Biochemist: What surface does the binder cover on our target, the DNA protection during starvation protein from Roseobacteraceae?

The target is: MKSNSVKEDTLAAVLGKVFRLYVQSHCYHWNVEGPNFRNMHAMFETQYQTLNGFIDAIAERLRVLGIKAPASLDELLALSNATQVSTAQTTDEMLTNHCADFQRFIDVLRNAIQVLDDVRDDGTVGILSDILKWCEKEHWMMSATMK

The starting 68-residue minibinder is: QSYRSRYREQRRALRRLLRRLRRSKNPGDAEIIEAAEEVLELLSKDSADAYDNAVFAQARLIRLRREQ

Structure prediction before any mutation:
């Protein structure tokens, strides 16, 4: 019973963060400009397509656990624990902020995995570990792009 | 950019919420008050670790308010 509250709160927090990155990737896909436009435009598109799959995996995992997935825009915004995605950023700011936000999400995922491992939810740990691996690779790719 | 400055509006909203809940003195609000105090404390620090941990406290607060 209390174990389900821990799983619910943990997955809801992860869902909010993935959803925030999904929205931010769309914003940057639409608004990026400059000499590296084609590469960055494609990168942000691939990212929101992948993040969309993760959103579904997390929401469906909640349903497998008998928990309703948070789905209203107000609830998802609150769960993201973030300021608004800004359309006023320069292209350099977009990449810097996106990379930093991926690092914050990596840290959240590591904490979430530890919490879920402590309650022996191996299925959820597996899902979050796949997301973590992808985020670490994207962080590296963005860091290399900024050099 | 300071982590503390990013969440100024959220901290203000939490302080307003806490003021209302403390004034009502409803014993059923004890867990919501505790969760809101934890979020406020974490968002008041200028630390990446505190802000990463705030997401879990925020999720708990949202769930508790929904059950209200």

Structural biologist: The site is mostly helical, with a little loop, although the starting design cannot be placed on it reliably. All structures and binding outcomes here are computed rather than measured. Each trial modifies the best design so far, the reference, and is compared with it.

Biochemist: Before I order binder tyrosine 3 to glutamate, is it predicted to bind better or worse?

Structural biologist: Tyr3 has no assignable contacts, and the prediction is about the same. Glu3 forms a salt bridge with target Arg104, apparently too little to matter, so the reference stays.

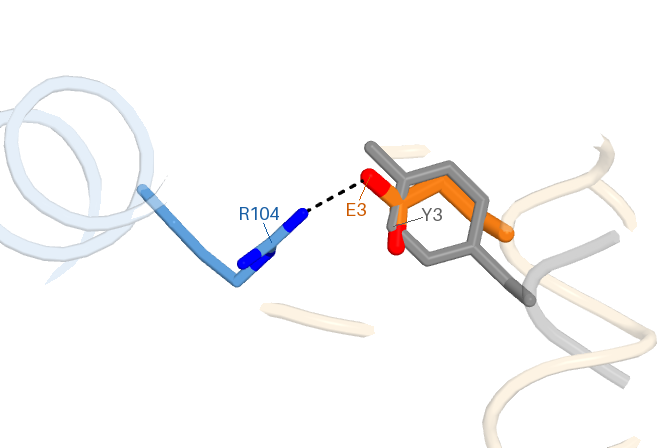
Binder tyrosine 3 to glutamate beside target Arg104, with the old side chain gray, the new one orange and the target blue. Throughout, dashed lines are the polar contacts of just the one model drawn; a bond that most other predictions lack is treated as absent in the text.

Biochemist: True or false: binder alanine 59 to threonine, also without known contacts, weakens binding.

Structural biologist: True, predicted binding is weaker. The placement remains uncertain, so contacts cannot explain why.

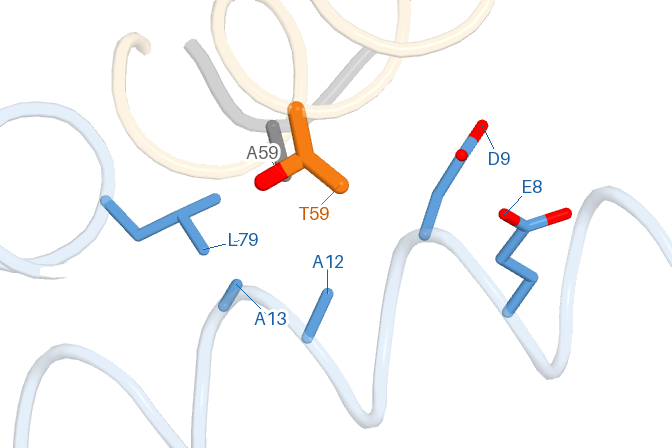
Binder alanine 59 to threonine, with target Asp9, Ala13 and Leu79.

Biochemist: Is binding gained or reduced with binder glutamine 58 to methionine?

Structural biologist: Gln58 has no defined partners, and modelled binding is essentially unchanged. This variant is no easier to place.

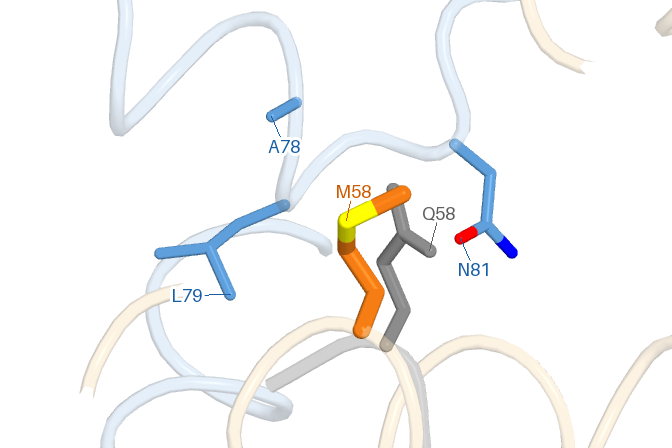
Binder glutamine 58 to methionine, with target Ala78, Leu79 and Asn81.

Biochemist: Binder Asp52 has no settled contacts either. What is the predicted effect of aspartate 52 to serine?

Structural biologist: Positive, and this becomes the reference. The binder now docks, with Ser52 against target Val108 and Asn111. Removing a negative charge near target Asp107 may be what helps.

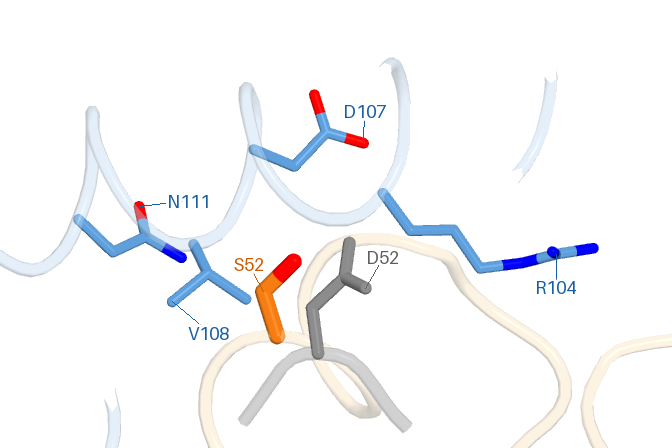
Binder aspartate 52 to serine, with target Asp107, Val108 and Asn111.

Biochemist: Binder Arg63 rests against target Glu8 and forms a salt bridge with Asp9. What is expected from arginine 63 to lysine?

Structural biologist: Probably diminished binding, and the docking becomes unreliable. Lysine keeps the charge, so arginine's reach or its forked hydrogen-bonding group likely matters.

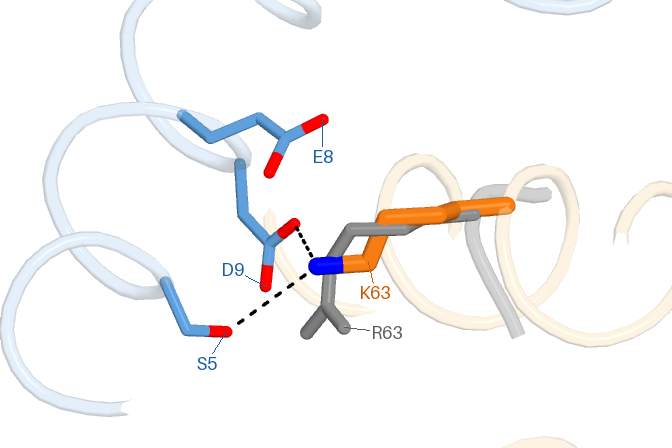
Binder arginine 63 to lysine, with target Ser5, Glu8 and Asp9.

Biochemist: Binder Tyr3 touches target Arg104, while binder Ser52 meets target Val108 and Asn111. Does combining tyrosine 3 to glutamate with serine 52 to tyrosine help?

Structural biologist: No, it is predicted to bind worse, without a dependable placement. A ring may be too bulky at 52, but neither replacement is tested alone on this reference.

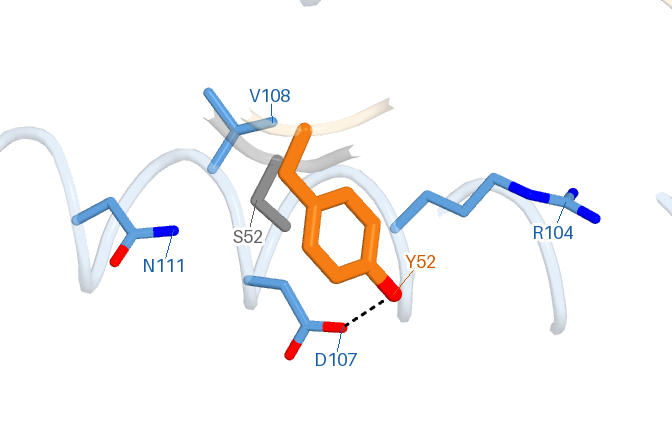
Binder serine 52 to tyrosine, with target Asp107, Val108 and Asn111.

Biochemist: Binder Arg6 pairs with target Asp101, touches Thr83 and Arg104, and lies near the positive charges of target Arg20 and Arg104. Binder Asn53 grazes target Asn111. Is arginine 6 to glutamate plus asparagine 53 to glutamine better or worse?

Structural biologist: Better; predicted binding improves, and both carry forward. Glu6 forms a salt bridge with target Arg104, though it sits near the like-charged Asp101, and Gln53 has no lasting contact. Turning repulsion into attraction is a plausible reason, but the two replacements cannot be separated.

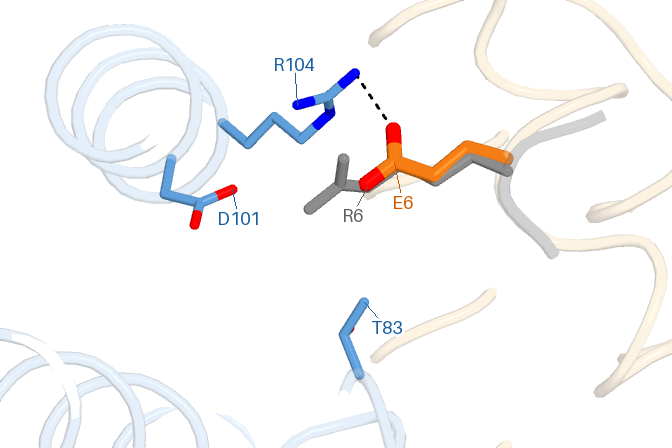
Binder arginine 6 to glutamate, with target Thr83, Asp101 and Arg104.

Biochemist: Binder Arg63 still engages target Glu8 and Asp9. True or false: arginine 63 to leucine weakens binding.

Structural biologist: True, it is predicted to be far weaker, with no trustworthy docking. Leucine cannot form a salt bridge, which probably leaves those acids without a needed partner.

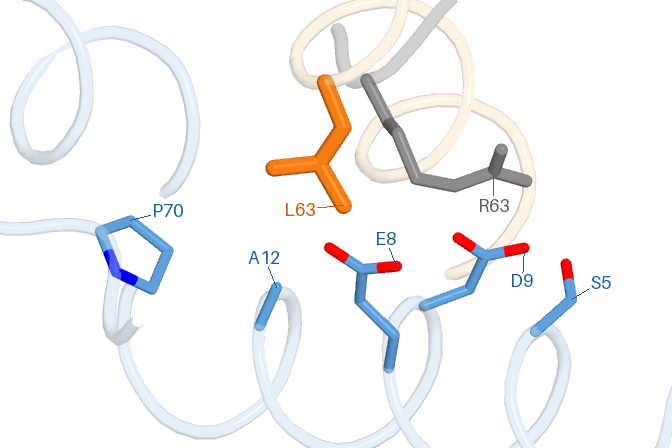
Binder arginine 63 to leucine, with target Glu8, Asp9 and Ala12.

Biochemist: Facing the same acids, is binding gained or reduced with binder arginine 63 to histidine?

Structural biologist: Greatly reduced in the prediction, and the placement is again uncertain. Histidine is shorter and mostly uncharged at neutral pH, so it presumably cannot maintain the bridge.

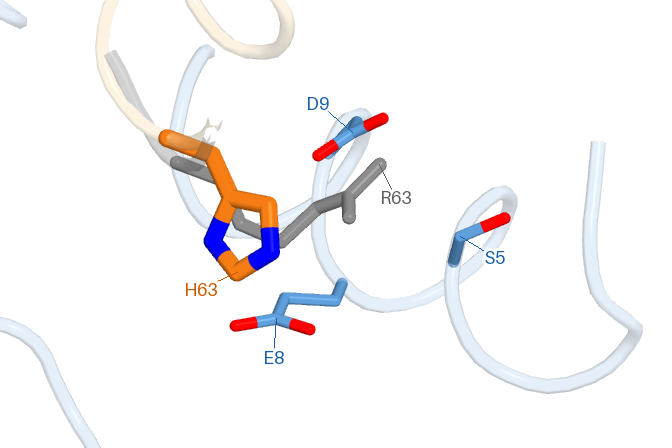
Binder arginine 63 to histidine, with target Ser5, Glu8 and Asp9.

Biochemist: And at that same contact, the computed effect of arginine 63 to tyrosine?

Structural biologist: Negative, strongly so, with no clear binding position. Bulk and a hydroxyl seem to be poor substitutes for positive charge.

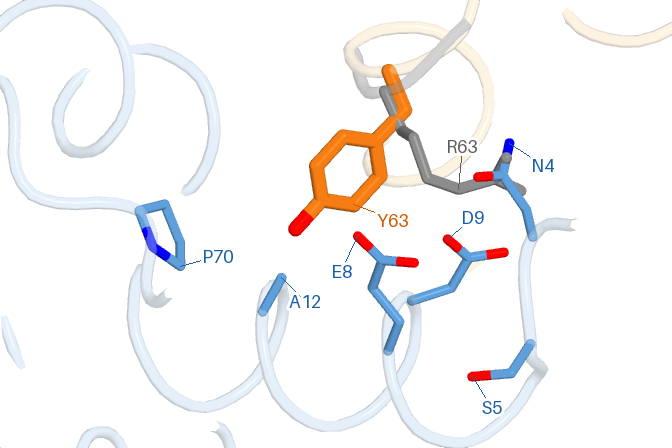
Binder arginine 63 to tyrosine, with target Glu8, Asp9 and Pro70.

Biochemist: Binder Tyr3 leans on target Arg104. What is expected from tyrosine 3 to aspartate?

Structural biologist: Probably unchanged binding, so tyrosine stays. Asp3 makes no persistent target contact, suggesting that the ring's packing is dispensable.

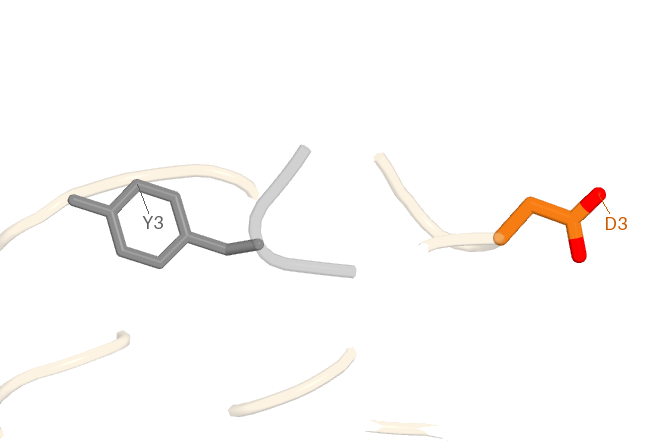
Binder tyrosine 3 to aspartate, with the old binder overlaid on the new pose and no target residue near enough to draw.

Biochemist: Binder Ser52 lies against target Val108 and Asn111, hydrogen bonding to Asn111 and the Asp107 backbone. Does serine 52 to valine improve binding?

Structural biologist: No, predicted binding stays about the same, and serine remains. Val52 contacts all three, so packing may compensate for the lost hydrogen bonds. Elsewhere, binder Gln58 gains a hydrogen bond to the target's Ala78 backbone, while binder Val55 loses touch with target Ala13.

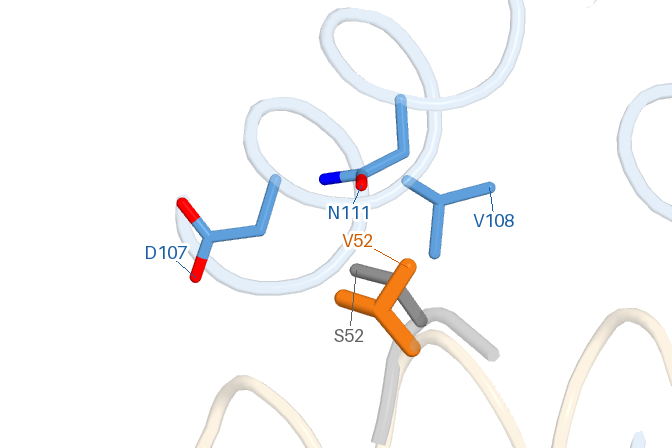
Binder serine 52 to valine, with target Asp107, Val108 and Asn111.

Biochemist: Binder Glu6 bridges to target Arg104, and binder Arg60 just brushes target Asp9. If I order glutamate 6 to asparagine with arginine 60 to lysine, is that better or worse?

Structural biologist: Worse; modelled binding drops. Asn6 only skims target Thr83 and Arg104, while Lys60 settles against target Asp9. The lost salt bridge is a likely cause, though this trial does not isolate it.

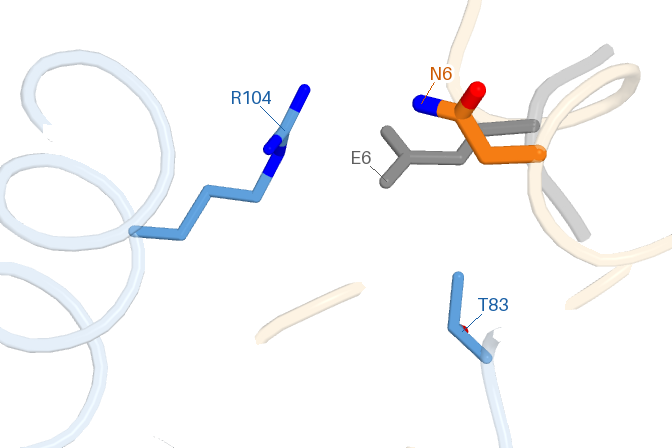
Binder glutamate 6 to asparagine, with target Thr83 and Arg104.

Biochemist: Binder Ala48 scarcely reaches target Asp107. True or false: alanine 48 to threonine weakens binding.

Structural biologist: False; predicted binding hardly shifts, and the reference stands. Thr48 does pack against Asp107, but that contact seems to add little.

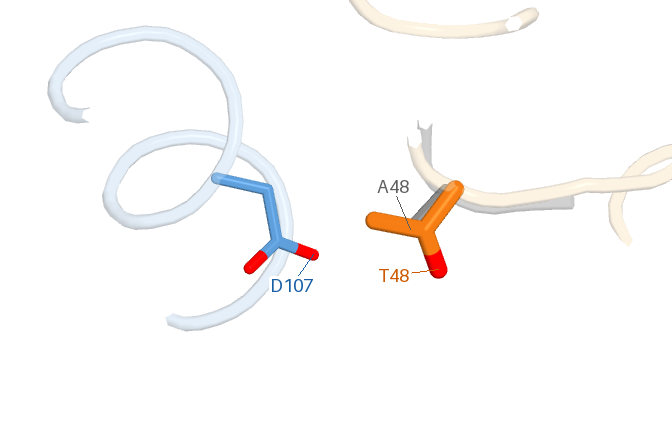
Binder alanine 48 to threonine, with target Asp107.

Biochemist: Binder Gln10 hydrogen bonds to target Asn81, in a loop. Is binding gained or reduced with glutamine 10 to leucine?

Structural biologist: Gained, by prediction, making this the reference. Leu10 rests against Asn81. Binder Glu6 adds a salt bridge to target Arg20 and packing with Arg104, and binder Tyr7 replaces binder Tyr51 in hydrogen bonding to target Lys17. The benefit may come from the binder's first helix seating better.

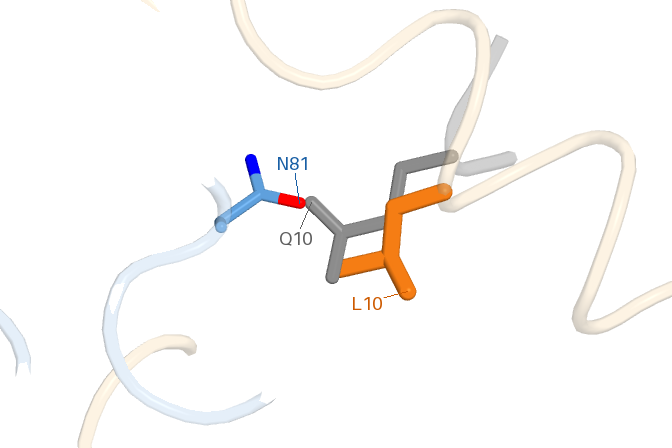
Binder glutamine 10 to leucine, with target Asn81.

Biochemist: Binder Val55, on the third helix, touches target Lys17. What is the predicted effect of valine 55 to aspartate?

Structural biologist: Positive, and it is kept. Asp55 retains the packing and adds a salt bridge with Lys17, the likely reason. New hydrogen bonds join the binder's Gln1 backbone to target Arg104, and binder Ser52 to the target's Val108 backbone. Meanwhile, binder Ala48 loses contact with target Asp107, and binder Tyr51 with target Arg104 and Val108.

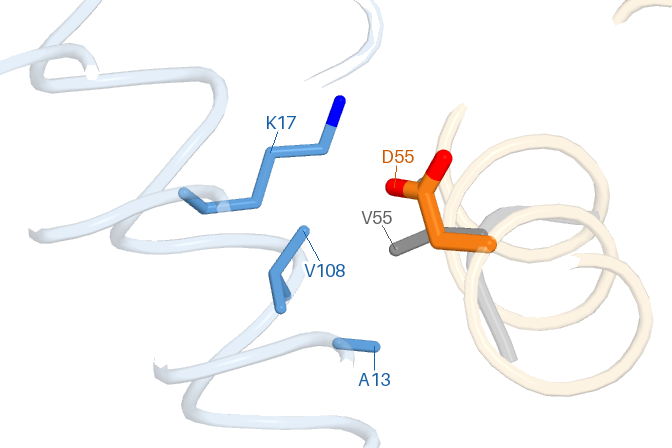
Binder valine 55 to aspartate, with target Ala13, Lys17 and Val108.

Biochemist: Which design is best overall?

Structural biologist: The one carrying Glu6, Leu10, Ser52, Gln53 and Asp55. It is predicted to bind far better than the start, with a confidently modelled interface.

Its sequence is: QSYRSEYRELRRALRRLLRRLRRSKNPGDAEIIEAAEEVLELLSKDSADAYSQADFAQARLIRLRREQ

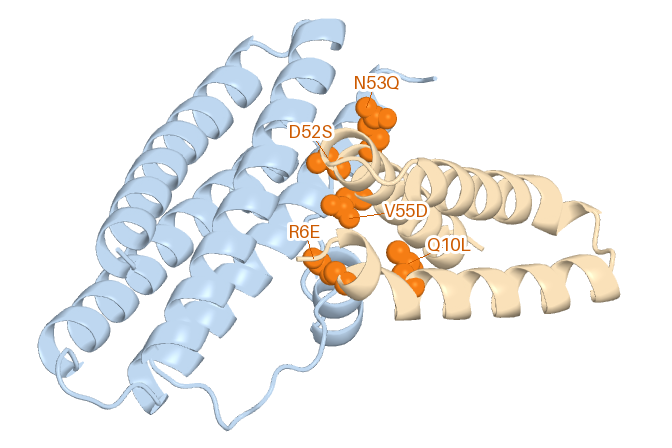
The whole final complex, with the target pale blue, the binder pale orange and side chains that differ from the start as orange spheres.

Biochemist: So what does this target want from a binder?

Structural biologist: The predictions favor a nonpolar center with matched charges around it. On the binder's third helix, Phe56 lies among target Thr10, Ala13, Val108, Asn111, Ala112 and Val115. Binder Ala59 meets target Asp9 and Ala13, and binder Ile62 covers target Glu75, Ala78 and Leu79. No trial tests Phe56 or Ile62.

For charge, they favor binder Arg63 facing target Glu8 and Asp9, supported by the untested binder Arg66 facing target Glu8 and Glu75. Acids suit the basic patches: binder Asp55 for target Lys17, and binder Glu6 for target Arg20 and Arg104. They also favor a small, uncharged side chain at binder position 52 and leucine over glutamine at 10, while positions 3 and 48 tolerate the replacements tried.

The predictions argue against aspartate at 52, threonine at 59 (tried only in the starting design), and possibly a large ring at 52 or loss of the acid at 6. Above all, they disfavor replacing Arg63, where even lysine falls short.